# Design review: a minibinder for ABR034Wp

The target is ABR034Wp from Eremothecium gossypii.

Target sequence: MSLTNGEENEEVLFCEKAKLLIFDSDTKGYTSRGVGELKLLRKKDDKGKVRVLMRSEGMGHVLLNTSVVKSFKYQPIDADNENLIKWPIITDGKLETFIIKVKQKADGRRLVGAVADAQQAMEGHHHHHH

Starting binder sequence: SKEKSEEEEFWKNDKISGGEDLAILRFLLSDDEDPDFKRAIQLKYQIMRMARDPDVSKELRKQFRELYKEIIKLLKKMLKREKEEEQ

Backbone model:
């Protein structure tokens, strides 16, 4: 019980090593916040609750913990860089775009697909009269 | 061995590669990001620095120079819009 990290009621939809890039207004460019394990998590009892959780290598500090929003677009920054995924986030009412870097383009495609599938499932229970 | 060093270099929490810098700067100039005038000026200086960096490959420096032409065009468009609003 004291070792619970909140993940026991979530299924893992994606898990890979990643680097988190953020825009730093002081340096006026994108810079690394850290490298670590990124998980896309969905509540087992609520398909409407999907989040991305990223912890740093070594100490395990939380680098990213934010909900997936149905209406947001989680896509590669362009077609040639499928391992660089734009990740819009609302913090204190302000929209910011982080970039998630994974090793291989196939990993990027898999992340984008997993998020898209999860977003689709947020509406799926509504259409049971088909 | 060199293979292990290459994997560590990929994940190094440090300066990103020139190819990645190019992709990110192109993204920041895209219609989806819609940079304002102040952001565009900041990006202009970053692009020029990369275009003149001798540690960046000749091929990449050429691509940064092309991106510089695009941001100059964007800045001129922003200034033209302000002038038309005055008239």

Every structure and outcome described here came from computation, and no affinity was measured.

## Round 1: D32E

The swap D32E, in a binder loop, ranked lower than the starting design and was dropped. D32 had formed a salt bridge with target K86, whereas the glutamate variant could not be placed reliably on the target. Glutamate keeps the charge but adds a methylene group, so the reach or local shape of aspartate may have mattered.

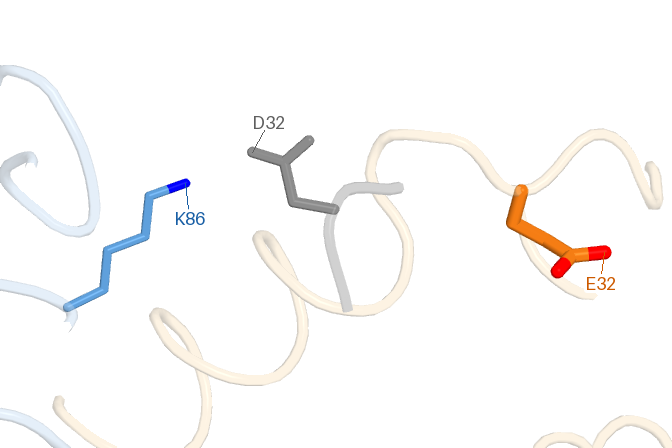
D32E near target K86, with the variant laid onto the earlier design's pose, the old side chain in gray, the new one in orange and target residues in blue. The close-ups each come from a single predicted structure, whose polar contacts are dashed; a bond that most other predictions lack is treated as absent in the text.

## Round 2: L28F

L28F, in the binder's second helix, underperformed in silico, leaving the starting design in place. Leucine had rested against target Y30, and with phenylalanine the binding mode became uncertain. Both are hydrophobic, which suggests that the larger, rigid ring was a poor fit beside the tyrosine.

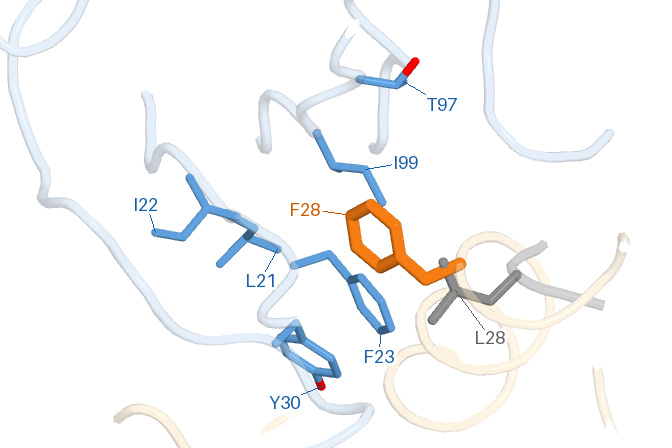
L28F beside target L21, F23, Y30, T97 and I99.

## Round 3: F27A

F27A, also in the second helix, was predicted to improve binding and became the working design. Phenylalanine had touched target I77, K86, T97 and I99, of which alanine kept only I77. Elsewhere, however, binder L28 reached target T97, binder D31 formed a salt bridge with target K86, and binder F10 gained a backbone hydrogen bond to target K19.

The ring may have propped the helix away from the target's strands, so that removing it let the neighbors settle. A residue with an extensive footprint can still be too large for its place.

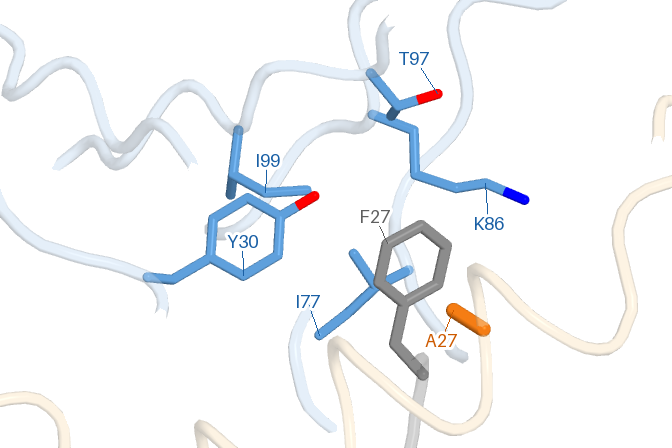
F27A with target Y30, I77, K86, T97 and I99.

## Round 4: A27K

With A27K at the same position, the design ranked far lower, and alanine stayed. The small contact with target I77 gave way to a complex with no dependable arrangement. Lysine probably brought back unwanted bulk while putting a positive charge near target K86. Together with round 3, this pointed to a site suited to a small, uncharged side chain.

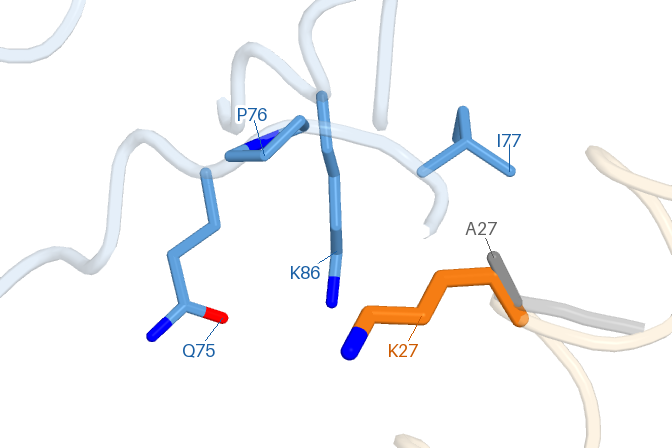
A27K near target Q75, P76, I77 and K86.

## Round 5: R39K

R39K, in the binder's third helix, left the ranking about level and was not adopted. Arginine and lysine both lay against target F23. Each has a hydrocarbon stem that can cover an aromatic ring, so the contact apparently did not depend on arginine's particular charged tip.

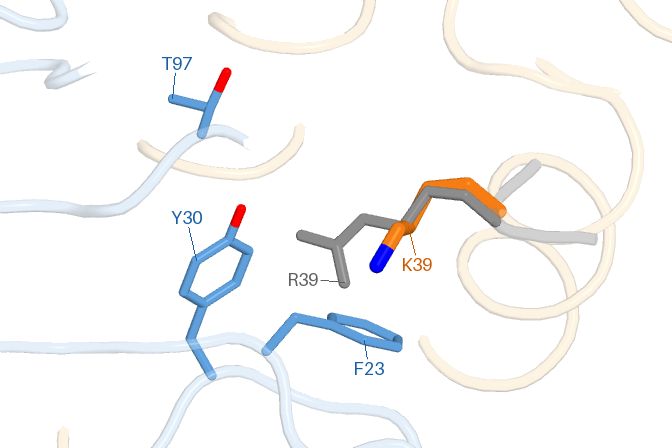
R39K alongside target F23, Y30 and T97.

## Round 6: W11Q

The first-helix swap W11Q made binding much less likely, by the model, and was discarded. Tryptophan had spread across target K17, A18, K19, V35, V102 and K103, while the glutamine variant had no well-defined position on the target. Although rich in lysine, this patch offers a nonpolar surface made of lysine stems, alanine and valines. A broad indole ring can cover that surface, and a smaller polar amide presumably could not.

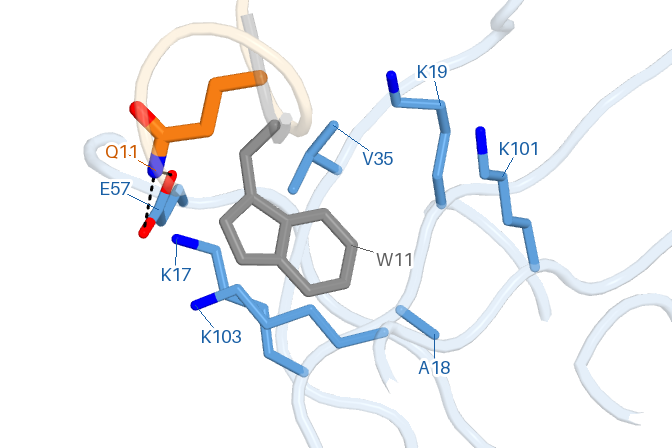
W11Q among target K17, A18, K19, V35, E57, K101 and K103.

## Round 7: F10Y

F10Y, one position earlier in that helix, ranked about the same, so the working design kept phenylalanine. F10 had leaned on target K101, V102 and K103 and made a backbone hydrogen bond to target K19. Tyrosine retained only the K103 contact. The level result despite these losses suggested that an aromatic ring here mattered more than its exact set of partners.

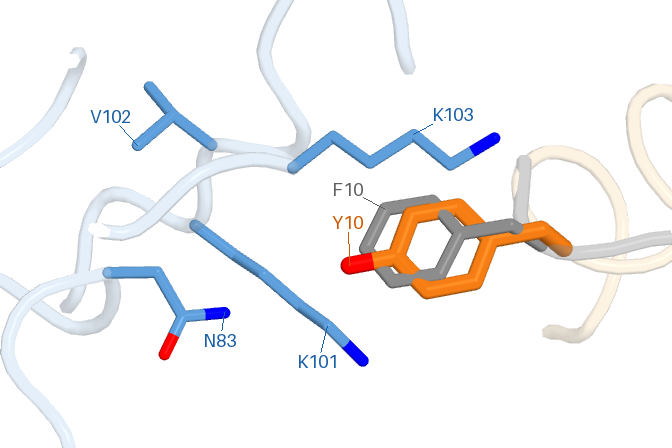
F10Y next to target N83, K101, V102 and K103.

## Round 8: E33D

E33D, in the loop after the binder's second helix, was predicted to impair binding and was set aside. Neither residue held a consistent contact with the target, although binder R49 lost its hydrogen bond to the backbone of target K28. The shorter side chain may have altered the loop and shifted the third helix, but the local contacts did not explain the result.

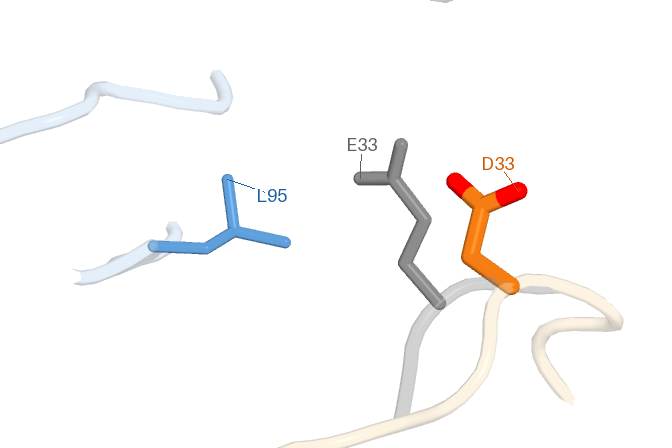
E33D with target L95.

## Round 9: Q46M

Q46M, in the third helix, outperformed the working design in silico and replaced it. Glutamine had touched target F23, K28 and G29, and methionine touched just K28 and G29, so added contacts could not account for the gain. A plausible reason was chemical: a flexible nonpolar side chain can lie over a glycine and a lysine stem without the cost of stripping water from an amide.

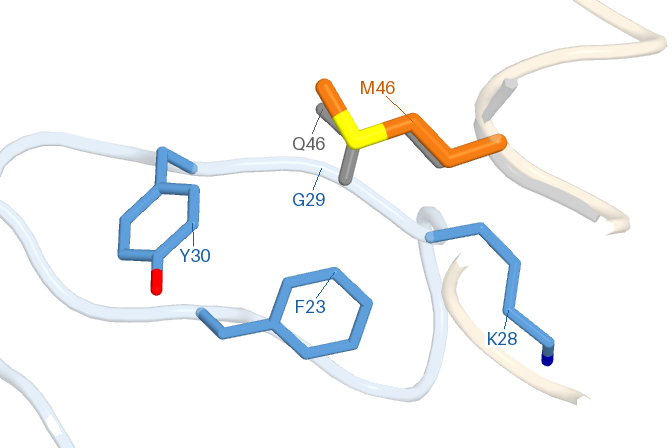
Q46M with target F23, K28, G29 and Y30.

## Round 10: R49L

Further along the third helix, R49L was predicted to impair binding severely and was not kept. Arginine had hydrogen-bonded to the backbone of target T27 and K28, where a loop meets a strand. With leucine, the model could not settle on a bound arrangement. Leucine is shorter and its side chain cannot donate hydrogen bonds, so it probably left that backbone without a partner. The nonpolar chemistry that suited binder position 46 did not carry over to the next helical turn.

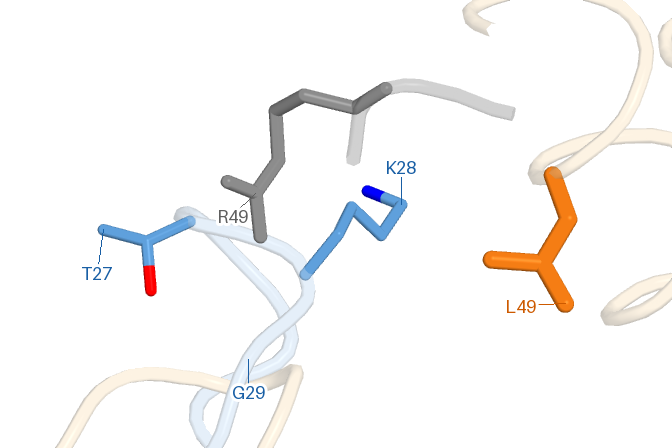
R49L near target T27, K28 and G29, with the variant laid onto the earlier design's pose.

## Round 11: D14P, I16V and R39M

D14P and I16V, in the loop after the first helix, came together with R39M in the third helix. The combination ranked higher and became the working design.

Binder D14 had only grazed target S32, whereas P14 made a backbone-to-backbone hydrogen bond with it. V16 preserved the contact with target L21, and M39 the one with target F23. Elsewhere, binder E20 reached target L84, binder Q42 hydrogen-bonded to target K28, and binder M46 met target Y30.

Proline may have stiffened the loop in a useful shape, and methionine may have covered F23 without bringing a charge toward a lysine-rich surface. No swap was tested alone, so the credit belonged to the set.

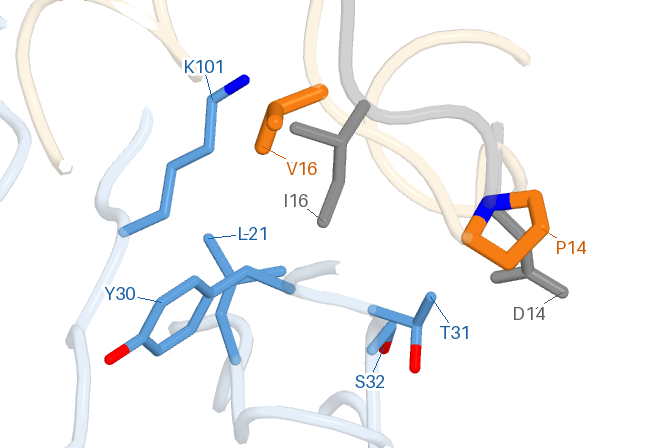
I16V and D14P with target L21, Y30, T31, S32 and K101.

## Round 12: F10E

F10E, back in the first helix, underperformed by a wide margin in silico, and phenylalanine remained. The backbone hydrogen bond to target K19 survived, but the contacts with target K101, V102 and K103 vanished. Binder E20 also left target L84, while binder V16 and Q42 gained packing against target Y30 and K28, respectively.

An acid might seem a natural partner for the nearby lysines, yet E10 formed no salt bridge. Given that tyrosine was tolerated, the likely need was a ring to lie along their stems.

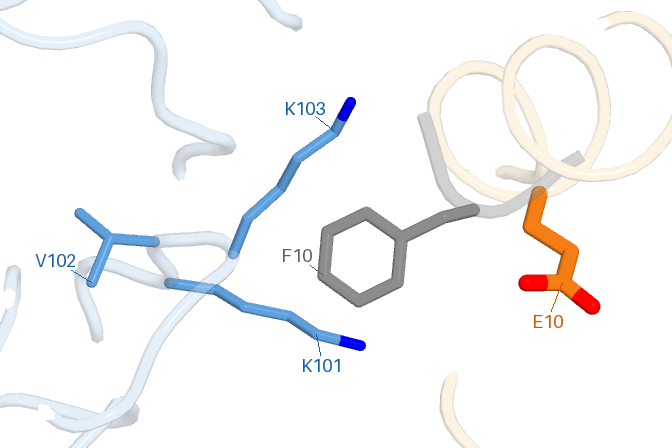
F10E beside target K101, V102 and K103.

## Round 13: K15T

The loop swap K15T made binding neither more nor less likely, by the model, and was not carried forward. Lysine had no lasting contact with the target, and threonine only brushed target Y30 and T31. The position appeared to lie at the margin of the interface.

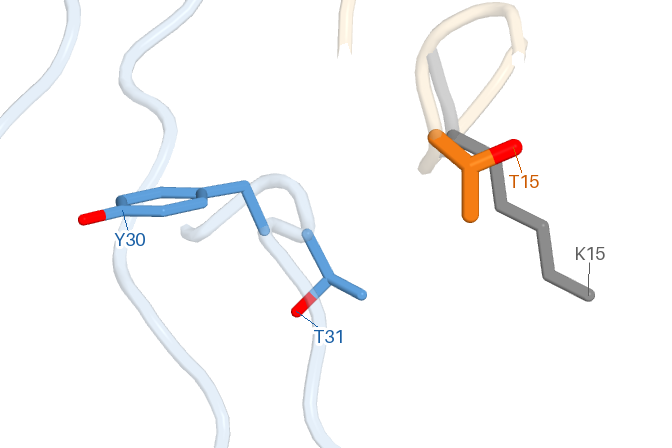
K15T near target Y30 and T31.

## Round 14: N13S, D21Q and R49K

Combining N13S in the first loop, D21Q in the second helix and R49K in the third left the ranking essentially unchanged, and the working design stood. S13 kept the backbone hydrogen bond to target K19, a kind of contact that needs no particular side chain. Unlike the unengaged D21, Q21 lay against target G29 and Y30 and hydrogen-bonded to the Y30 backbone. K49 kept the bond to the backbone of target T27 but lost the one to K28.

Binder V16 gained contacts with target Y30 and T31, while binder P14, E20 and M46 lost their links to target S32, L84 and Y30, respectively. Gains and losses may have cancelled.

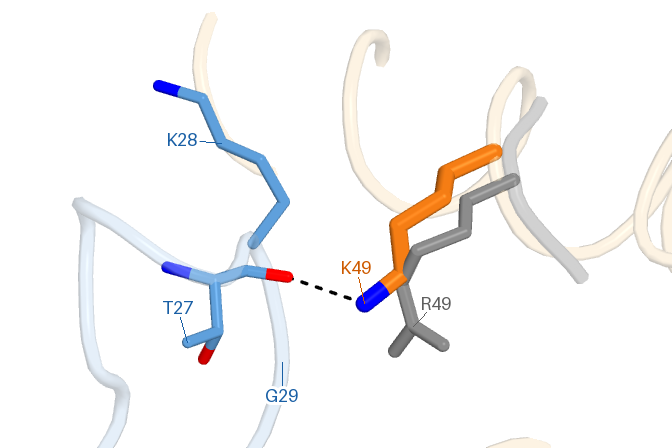
R49K with target T27, K28 and G29.

## Round 15: K12Y

K12Y, in the first helix, performed on a par with the working design in silico and was not retained. Lysine had not engaged the target steadily, whereas tyrosine hydrogen-bonded to target K17 and E57 and rested against V35 and E57. Binder W11 added a backbone hydrogen bond to target K19 and binder V16 reached target Y30, though binder E20 lost target L84. The contacts did not explain why the broader interface brought no predicted benefit.

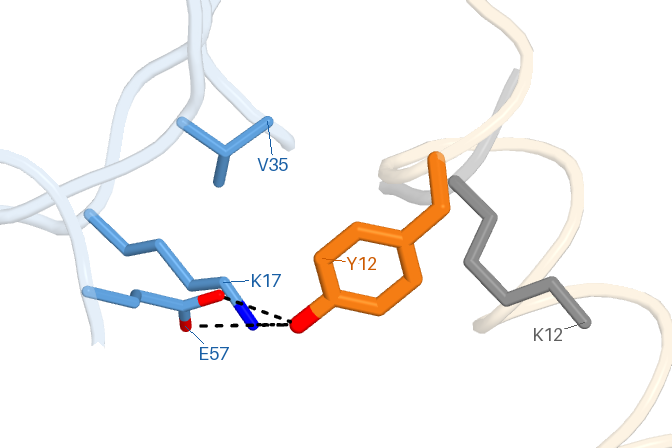
K12Y with target K17, V35 and E57.

## Round 16: W11L, Q42K and R49K

W11L in the first helix, with Q42K and R49K in the third, ranked far lower, and all were dropped. Previously, W11 had covered the patch around target K19 and V35, Q42 had touched target F23 and hydrogen-bonded to K28, and R49 had held the target's T27 and K28 backbone. The variant had no trustworthy bound structure.

Losing tryptophan was a likely cause in view of round 6, and K42 may have repelled target K28. R49K had been tolerated in round 14, though with different companions. The individual effects could not be separated.

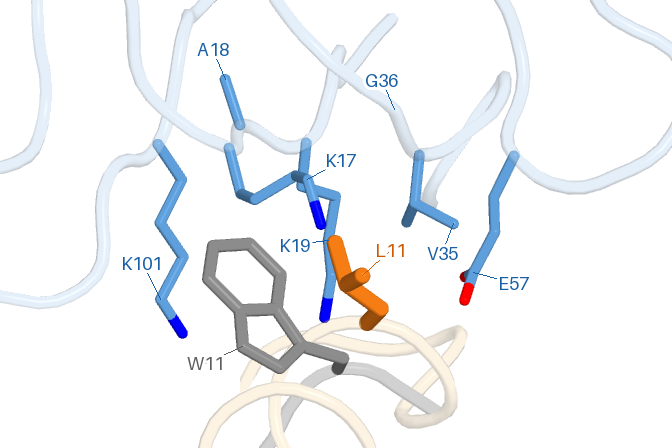
W11L among target K17, A18, K19, V35, G36, E57 and K101.

## Round 17: K15T, D21Q and R49K

K15T in the first loop, D21Q in the second helix and R49K in the third together produced no appreciable change in predicted binding, so the working design was kept. Like the lysine before it, T15 held no stable target contact. As in round 14, Q21 engaged target G29 and Y30, K49 bonded only to the backbone of target T27, and the same contacts shifted elsewhere. The repetition suggested that the shared D21Q and R49K pair drove this rearrangement.

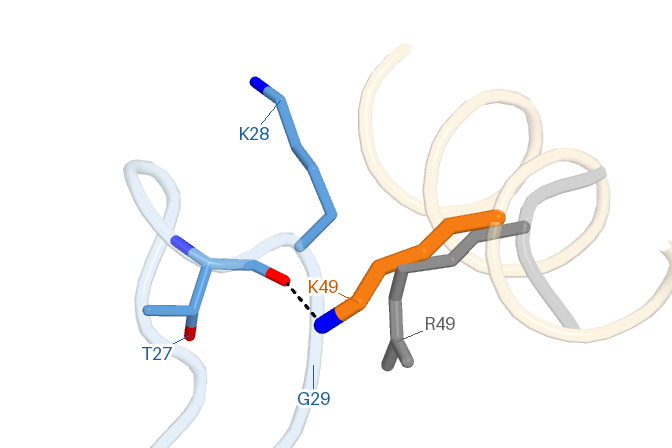
R49K beside target T27, K28 and G29.

## The resulting design

The best design overall came from round 11 and carried D14P, I16V, F27A, R39M and Q46M. It ranked far higher than the start, and its interface was predicted with confidence.

Final binder sequence: SKEKSEEEEFWKNPKVSGGEDLAILRALLSDDEDPDFKMAIQLKYMIMRMARDPDVSKELRKQFRELYKEIIKLLKKMLKREKEEEQ

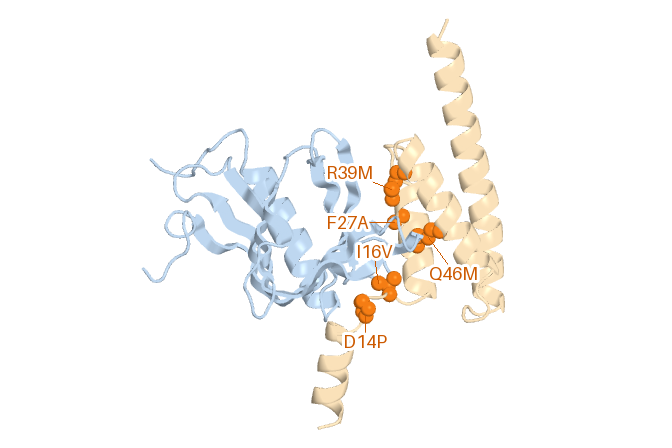
The whole final complex, with the target in pale blue, the binder in pale orange and the side chains that differ from the start as orange spheres.

## What the predictions favor

In the first helix, the predictions favor aromatic cover for the target's lysine stems and valines: tryptophan at binder position 11 and phenylalanine or tyrosine at 10. The following loop contributes backbone hydrogen bonds to target K19 and S32, with P14 and V16 supported only as part of a set with M39.

In the second helix, they favor modest nonpolar side chains: alanine at 27 against target I77, and leucine at 28 against target Y30 and T97, beside the untested I24. Acids complement the surrounding lysines, with binder E20, D31 and D32 pairing with target K101, K86 and K73 in the final model. D32 and E33 are best left at their original lengths.

In the third helix, they favor methionine at 46 over the target's F23 and K28–Y30 surface, a long hydrocarbon stem at 39, and a long hydrogen-bond donor at 49 for the target's T27 and K28 backbone. Arginine served there, and lysine was tolerated alongside D21Q.

The models argue against polar replacements for the rings at binder positions 10 and 11, bulk at 27 or 28, and a nonpolar residue at 49. Positive charge near the target's lysines also calls for caution, and binder K38, which lies close to target K94, remains untested.